# Side-chain swaps in a nanobody against NADH-quinone oxidoreductase subunit C/D

The target is NADH-quinone oxidoreductase subunit C/D from an unclassified Candidatus Heimdallarchaeota organism.

Target sequence, possibly a single domain: MANKNLSLEEIEKKITSEFSDSETRIDPEARLNVFVENSKLLDVANYIKHELGFNHPNMCTATDTKEVIEVLWHVDNVIDDKILILRTNTDRDNSIVFSLTPVWKGMNWHERETYDLLGVKFDGHPDLRRLLLPDNWEGHPLREDYVYRKPNYRKLEDL

Starting nanobody, numbered sequentially along the chain: QVQLVESGGGSVQAGGSLRLSCAASGSIDDSWGMAWFRQAPGKGREGVAVIAHSTYYADAVKGRFTISQDNAKNTLYLQMNSLKPEDTAMYYCAARDLSKDTPGSPVTEDDAYWGQGTQVTVSS

All structures and binding effects described here are computed predictions, not measurements.

Step 1. The first swap is Thr102 to Trp, in the binder's CDR3, where the threonine's backbone hydrogen-bonds to target Arg129. The swap is predicted to reduce affinity. The variant has no reliable modelled placement, so its contacts are unknown, though the bulky indole may be hard to fit into this loop. The starting design remains the parent, the best design so far.

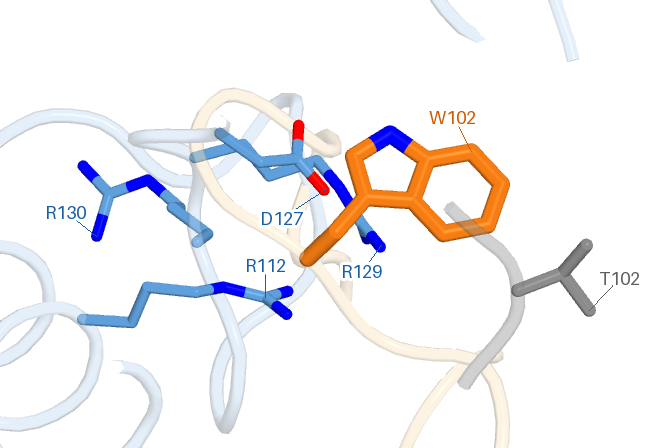
Thr102 to Trp, laid onto the parent's pose near target Arg112, Asp127, Arg129 and Arg130, with the old side chain gray, the new one orange and target residues blue. Dashes in these pictures mark polar contacts in a single prediction; some don't hold up in repeat predictions, and the text doesn't count them.

Step 2. Next door, binder Pro103 goes to Asp. The proline only grazes target Asp127 and Arg129. Predicted binding deteriorates relative to the parent, and the complex cannot be modelled with confidence. Proline restricts the backbone, so it may matter more for the shape of CDR3 than for anything it touches. It stays.

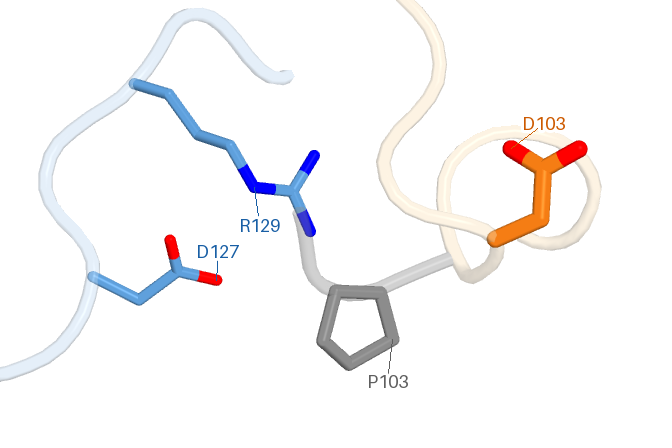
Pro103 to Asp, laid onto the parent's pose beside target Asp127 and Arg129.

Step 3. Asp101 to Arg reverses a charge in CDR3. The aspartate forms salt bridges with target Arg112 and Arg129 and rests against target Trp109 and Leu131. This swap is expected to impair binding. No dependable pose emerges, but a positive side chain would forfeit the salt bridges and probably be repelled by the arginines. The parent is unchanged.

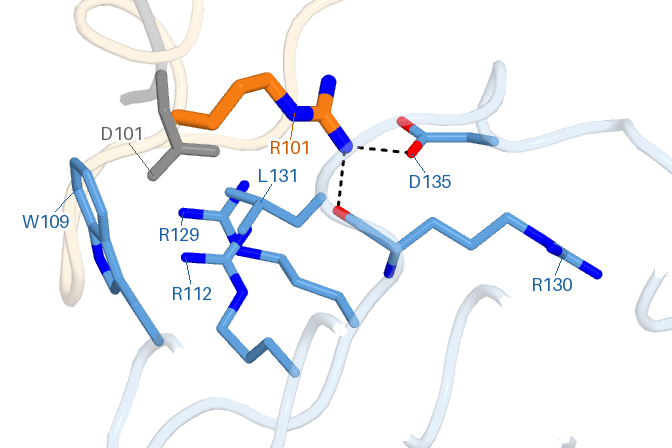
Asp101 to Arg, with target Trp109, Arg112, Arg129 and Leu131 among the residues drawn.

Step 4. Binder Arg96, also in CDR3, goes to Gly. The arginine hydrogen-bonds to the backbone of target Leu131 and lies against Leu131 and Leu132. With glycine, the binder is predicted to hold the target less firmly, and its position becomes uncertain. Removing the side chain presumably costs both the polar anchor and the packing, while loosening the loop. Arg96 is retained.

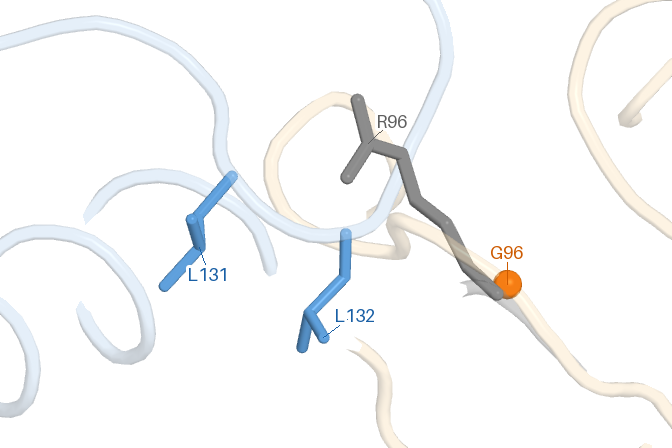
Arg96 to Gly, laid onto the parent's pose next to target Leu131 and Leu132.

Step 5. Asp101 to Asn replaces the binder carboxylate that pairs with target Arg112 and Arg129 with a neutral amide. The computed effect is a loss of affinity, again without a trustworthy pose. Asparagine is nearly the size of aspartate and can still form hydrogen bonds, which suggests that the negative charge itself is what matters. Aspartate stays.

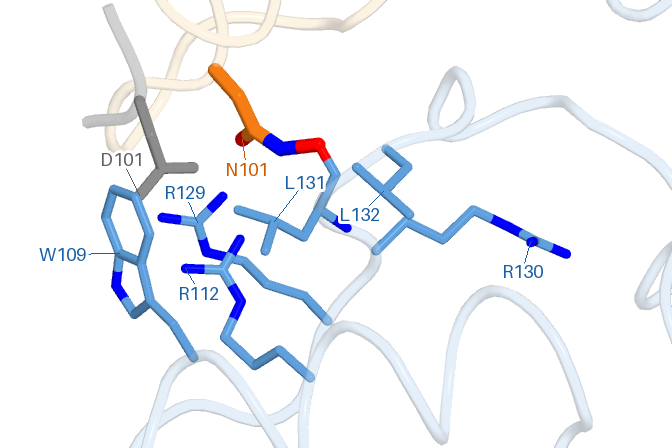
Asp101 to Asn, shown with target Trp109, Arg112, Arg129 and their neighbours.

Step 6. In CDR2, His53 goes to Ile. The histidine lies against target Trp109 and Glu113, and hydrogen-bonds to Glu113 through both side chain and backbone. Predicted binding improves greatly over the parent. Isoleucine gives up the side-chain bond but keeps the backbone one, and extends the packing to target His110 and Leu131. In this parent, a branched hydrocarbon may fit that partly nonpolar patch more closely.

The effects also spread. Binder Tyr56 gains a hydrogen bond to target Thr114, and binder Arg96 approaches the like charge of target Arg112. Binder Lys62, Leu98 and Asp101 lose contacts with target Thr63, Leu132 and Leu131, respectively. The Ile53 variant becomes the parent.

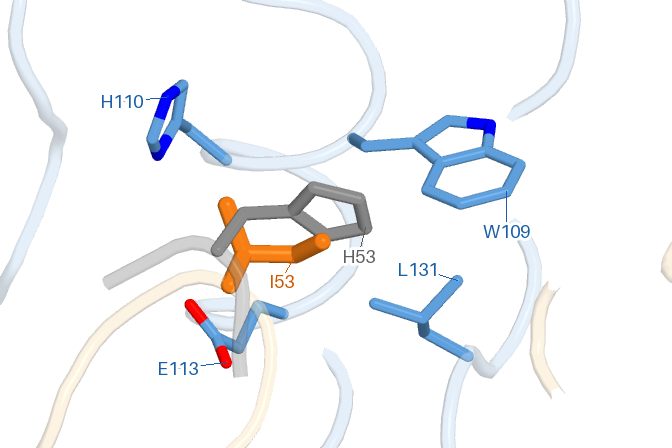
His53 to Ile among target Trp109, His110, Glu113 and Leu131.

Step 7. Asp101 to Gly removes the binder side chain that, in the new parent, bridges to target Arg112 and Arg129 and touches target Trp109. The swap is predicted to weaken binding severely, and no convincing complex results. As with arginine and asparagine, the missing carboxylate is the likely cause, perhaps compounded by glycine's flexibility. The swap is dropped.

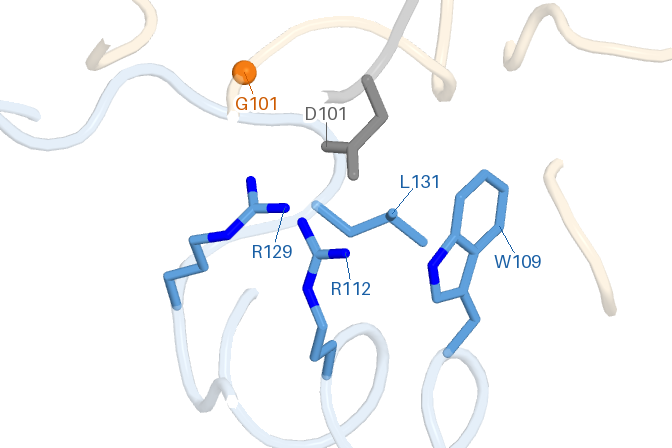
Asp101 to Gly, laid onto the parent's pose by target Trp109, Arg112, Arg129 and Leu131.

Step 8. Tyr56 to His changes a well-connected CDR2 residue. The tyrosine hydrogen-bonds to target Glu113, Thr114 and the backbone of Cys60, and its ring meets Thr61, Glu113, Leu117, Leu118 and Leu142. With histidine, the binder is expected to hold the target more firmly. The smaller ring loses Cys60, Thr114 and Leu118, keeps the other contacts and adds a hydrogen bond to Thr61. Its nitrogens may be better placed for Thr61 and Glu113, so that fit outweighs the number of partners. His56 is carried forward.

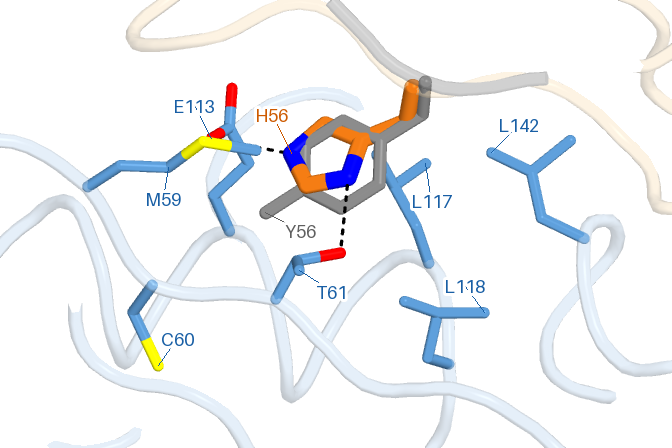
Tyr56 to His, with target Cys60, Thr61, Glu113, Leu117, Leu118 and Leu142 among the residues drawn.

Step 9. Pro103 to Asp is now made in the parent carrying Ile53 and His56, where the proline still just brushes target Asp127 and Arg129. The prediction is a large drop in affinity. The aspartate only skims Arg129, forming no salt bridge. Farther off, binder Phe37, Glu46 and His56 lose their packing against target Leu133, Tyr146 and Leu142, respectively. Such distant losses suggest that a change in loop shape shifts the whole binder. Proline is kept.

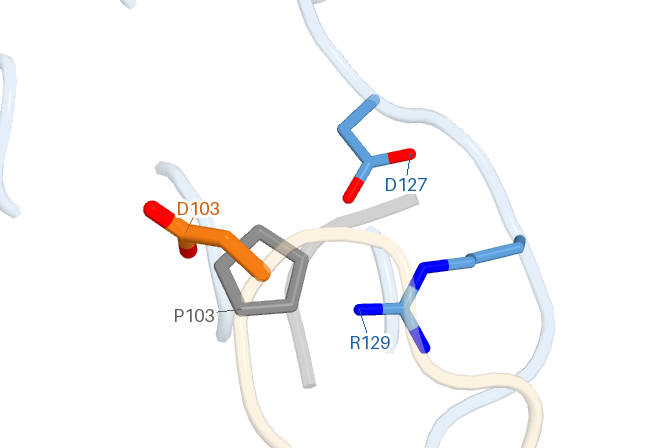
Pro103 to Asp near target Asp127 and Arg129.

Step 10. Binder Ala112, late in CDR3, goes to Leu. The alanine has no consistent contact with the target. Modelled binding improves over the parent. Leucine reaches target Leu132 and Pro134, and probably helps by covering nonpolar loop surface that a methyl group is too short to meet. Leu112 joins the parent.

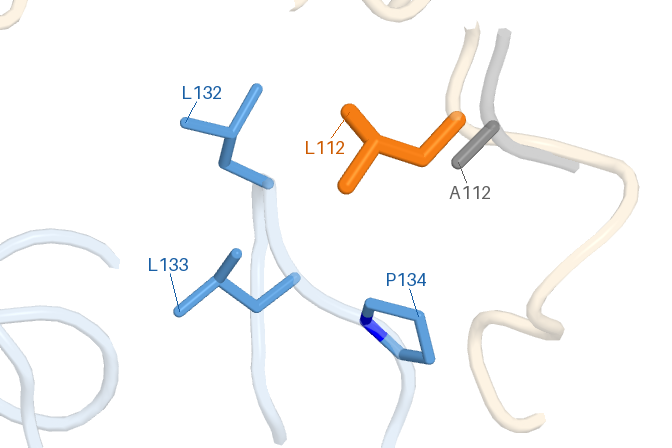
Binder Ala112 to Leu beside target Leu132, Leu133 and Pro134.

Step 11. Thr55 to Ile alters a CDR2 residue in only glancing contact with target Met59. The swap leaves predicted binding essentially where it was. Isoleucine makes the same marginal contact, so the added hydrophobicity apparently has little to work against. The parent keeps threonine.

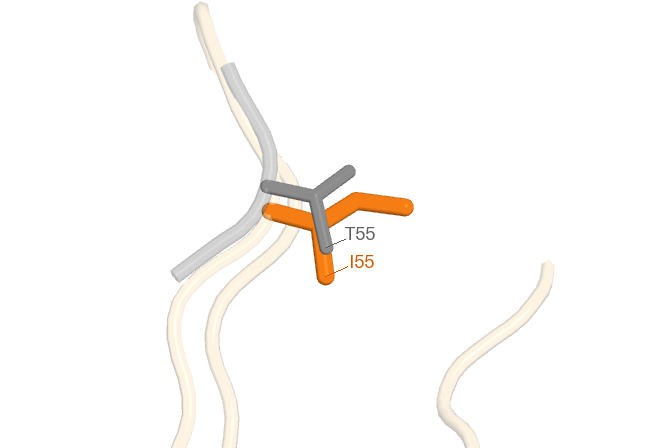
Thr55 to Ile, with no target residue close enough to be drawn.

Step 12. In CDR3, Leu98 goes to Asp. The leucine nestles against target Trp109 and Leu131. With aspartate, the binder is expected to grip the target less firmly. The shorter side chain still meets Trp109 but loses Leu131. Binder Arg96 also moves away from target Arg112, which brings no net gain. A carboxylate is costly to strip of water and is probably a poor match for this greasy patch. Leucine stays.

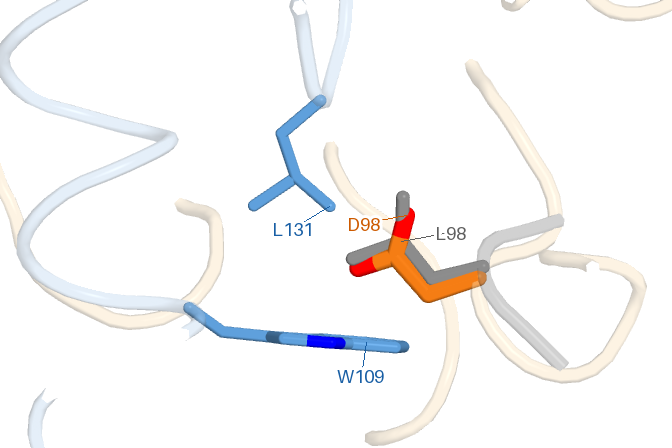
Leu98 to Asp against target Trp109 and Leu131.

Step 13. Binder Ser105, whose backbone hydrogen-bonds to target Arg129, goes to Trp. The swap is computed to be about neutral for affinity. The backbone bond survives and the indole finds no partner, which suggests that this CDR3 side chain points away from the target. The swap is not adopted.

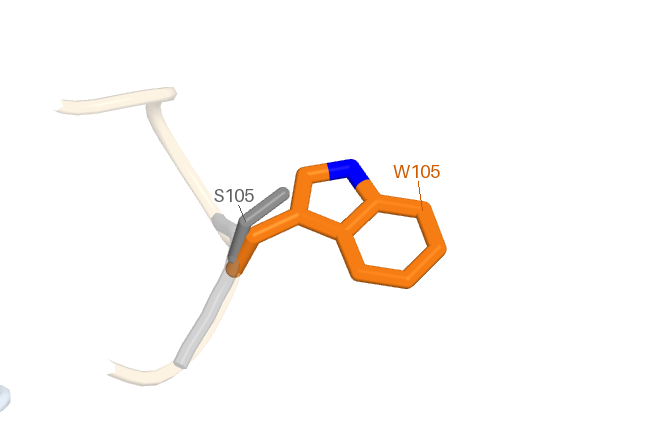
Ser105 to Trp, with no target residue near enough to appear.

Step 14. Binder Leu112, which covers target Leu132 and Pro134, goes to Asn. Predicted binding falls below the parent's. Asparagine exchanges that packing for a hydrogen bond to the backbone of Leu132. Binder Val107 picks up target Arg130 and Leu131, while binder Phe37 loses target Leu133 and binder Arg96 withdraws from target Arg112. Together with the alanine comparison, this implies that nonpolar coverage is worth more here than a hydrogen bond. Leucine is retained.

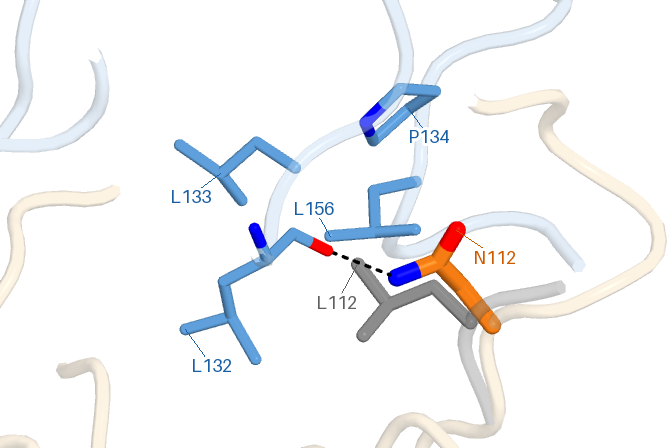
Binder Leu112 to Asn, with target Leu132, Leu133, Pro134 and Leu156.

Step 15. Three binder swaps come together: Gly33 to Asp, Asp101 to Ala and Ser105 to Ala. Gly33, in CDR1, lightly touches target Leu132. Asp101 meets target Trp109 and pairs with Arg112 and Arg129, and the Ser105 backbone bonds to Arg129. The combination is expected to impair binding heavily, and it yields no credible pose. Losing the salt bridges would fit the earlier results at position 101, but the effects of the three swaps cannot be separated. None is kept.

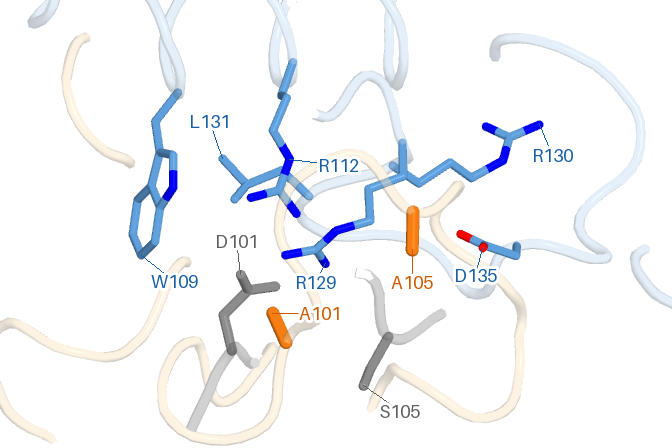
Asp101 to Ala and Ser105 to Ala, laid onto the parent's pose near target Trp109, Arg112, Arg129, Leu131 and Asp135.

Step 16. Another set combines binder Ile53 to His, Glu109 to Trp and Asp110 to Glu. Ile53 contacts target Trp109, His110, Glu113 and Leu131. In CDR3, Glu109 touches target Pro134, while Asp110 has no lasting partner. With these swaps, the binder is predicted to hold the target more firmly. The binder's new Trp109 spreads across target Pro134, Asn136, Trp137 and Arg154 and hydrogen-bonds to Asn136. His53 regains its side-chain bond to Glu113 but gives up His110 and Leu131, and Glu110 remains unengaged.

Elsewhere, binder Ser54 and Lys62 gain hydrogen bonds to the target's Cys60 backbone and Thr63, respectively, and binder Asp59 meets target Asp64. Binder Phe37 loses target Leu133, Thr102 loses its bond to target Arg129, and Arg96 leaves the vicinity of target Arg112. The broad indole is a plausible contributor, but no variant isolates it, and the result does not show that histidine now outdoes isoleucine. All three swaps enter the parent.

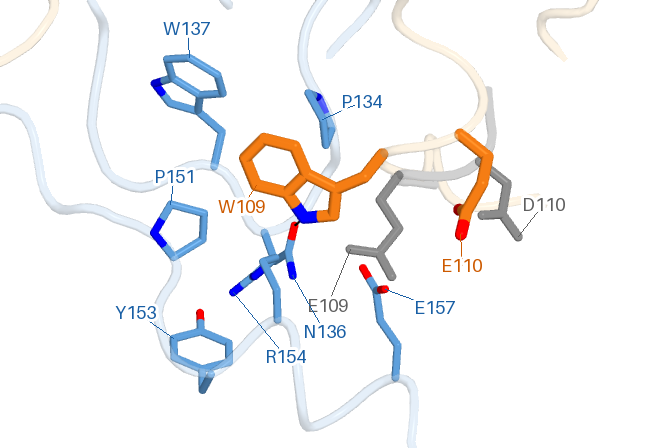
Binder Glu109 to Trp and Asp110 to Glu, with target Pro134, Asn136, Trp137 and Arg154 among the residues drawn.

Step 17. Binder Leu98, which in this parent lies against target Leu131 and Leu132, goes to Met. The swap is predicted to have little effect on affinity. Methionine keeps Leu131 and loses Leu132. Unlike aspartate, it preserves the nonpolar character of the position, which seems to be enough. The parent keeps leucine.

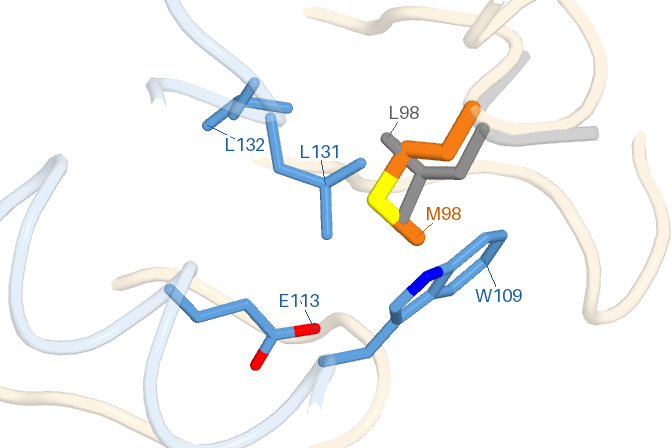
Leu98 to Met among target Trp109, Glu113, Leu131 and Leu132.

Step 18. In CDR2, Ala58 goes to Tyr. The alanine makes only slight contact with target Leu142. Computed binding holds steady against the parent. Tyrosine settles against target Leu142 and Glu144 and hydrogen-bonds to Glu144, so the contacts do not explain the lack of gain. Alanine stays.

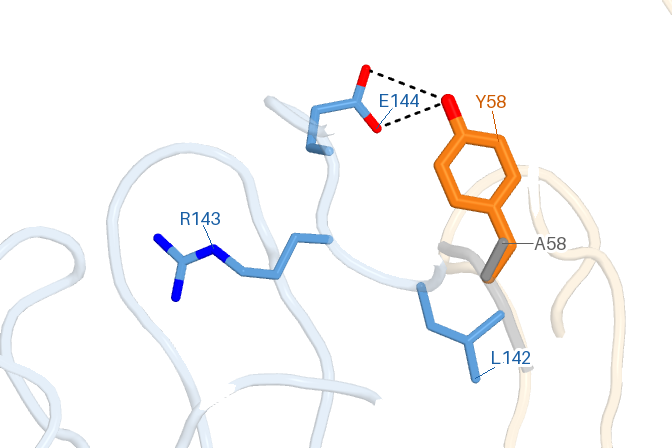
Ala58 to Tyr beside target Leu142, Arg143 and Glu144.

The best design overall is the one from step 16, which has a confidently modelled interface and is predicted to bind far better than the start. It carries Tyr56 to His, Glu109 to Trp, Asp110 to Glu and Ala112 to Leu, with position 53 back at its original histidine.

Final nanobody: QVQLVESGGGSVQAGGSLRLSCAASGSIDDSWGMAWFRQAPGKGREGVAVIAHSTHYADAVKGRFTISQDNAKNTLYLQMNSLKPEDTAMYYCAARDLSKDTPGSPVTWEDLYWGQGTQVTVSS

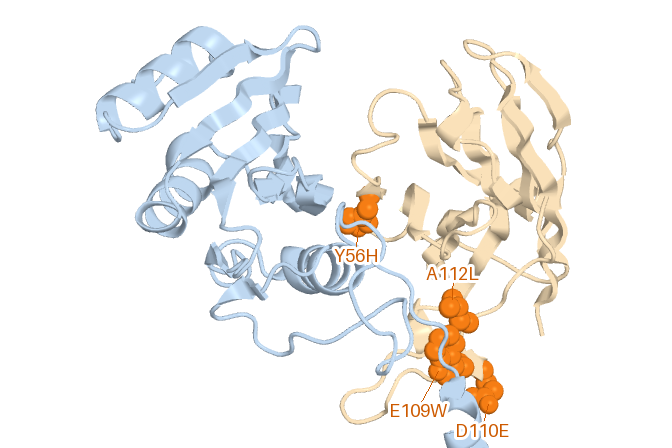
The final complex, with the target pale blue, the binder pale orange and the side chains that differ from the start as orange spheres.

Against this target, the predictions favor a CDR3 that combines a charged anchor with nonpolar packing. Binder Asp101 supplies the negative charge for target Arg112 and Arg129, Arg96 holds the backbone of target Leu131, and Pro103 probably shapes the loop. The target's stretch from Leu131 to Pro134 suits hydrophobic partners: leucine or methionine at binder position 98, and leucine at 112. Tryptophan at binder position 109 covers target Pro134, Asn136, Trp137 and Arg154, although its benefit is seen only in combination.

In CDR2, the predictions favor histidine over tyrosine at position 56, bonding to target Thr61 and Glu113. Position 53 takes isoleucine or histidine, with isoleucine well ahead in the only direct comparison. Binder Ser54, Val107 and the framework residues Phe37, Arg45, Gly47 and Trp114 also carry the modelled interface, but are never varied.

The swaps to avoid, on these predictions, are those that remove the charge at binder position 101, strip the side chain from Arg96, or put tryptophan at 102, aspartate at 98 or 103, or asparagine at 112. The larger side chains tried at 55, 58 and 105 bring no predicted advantage.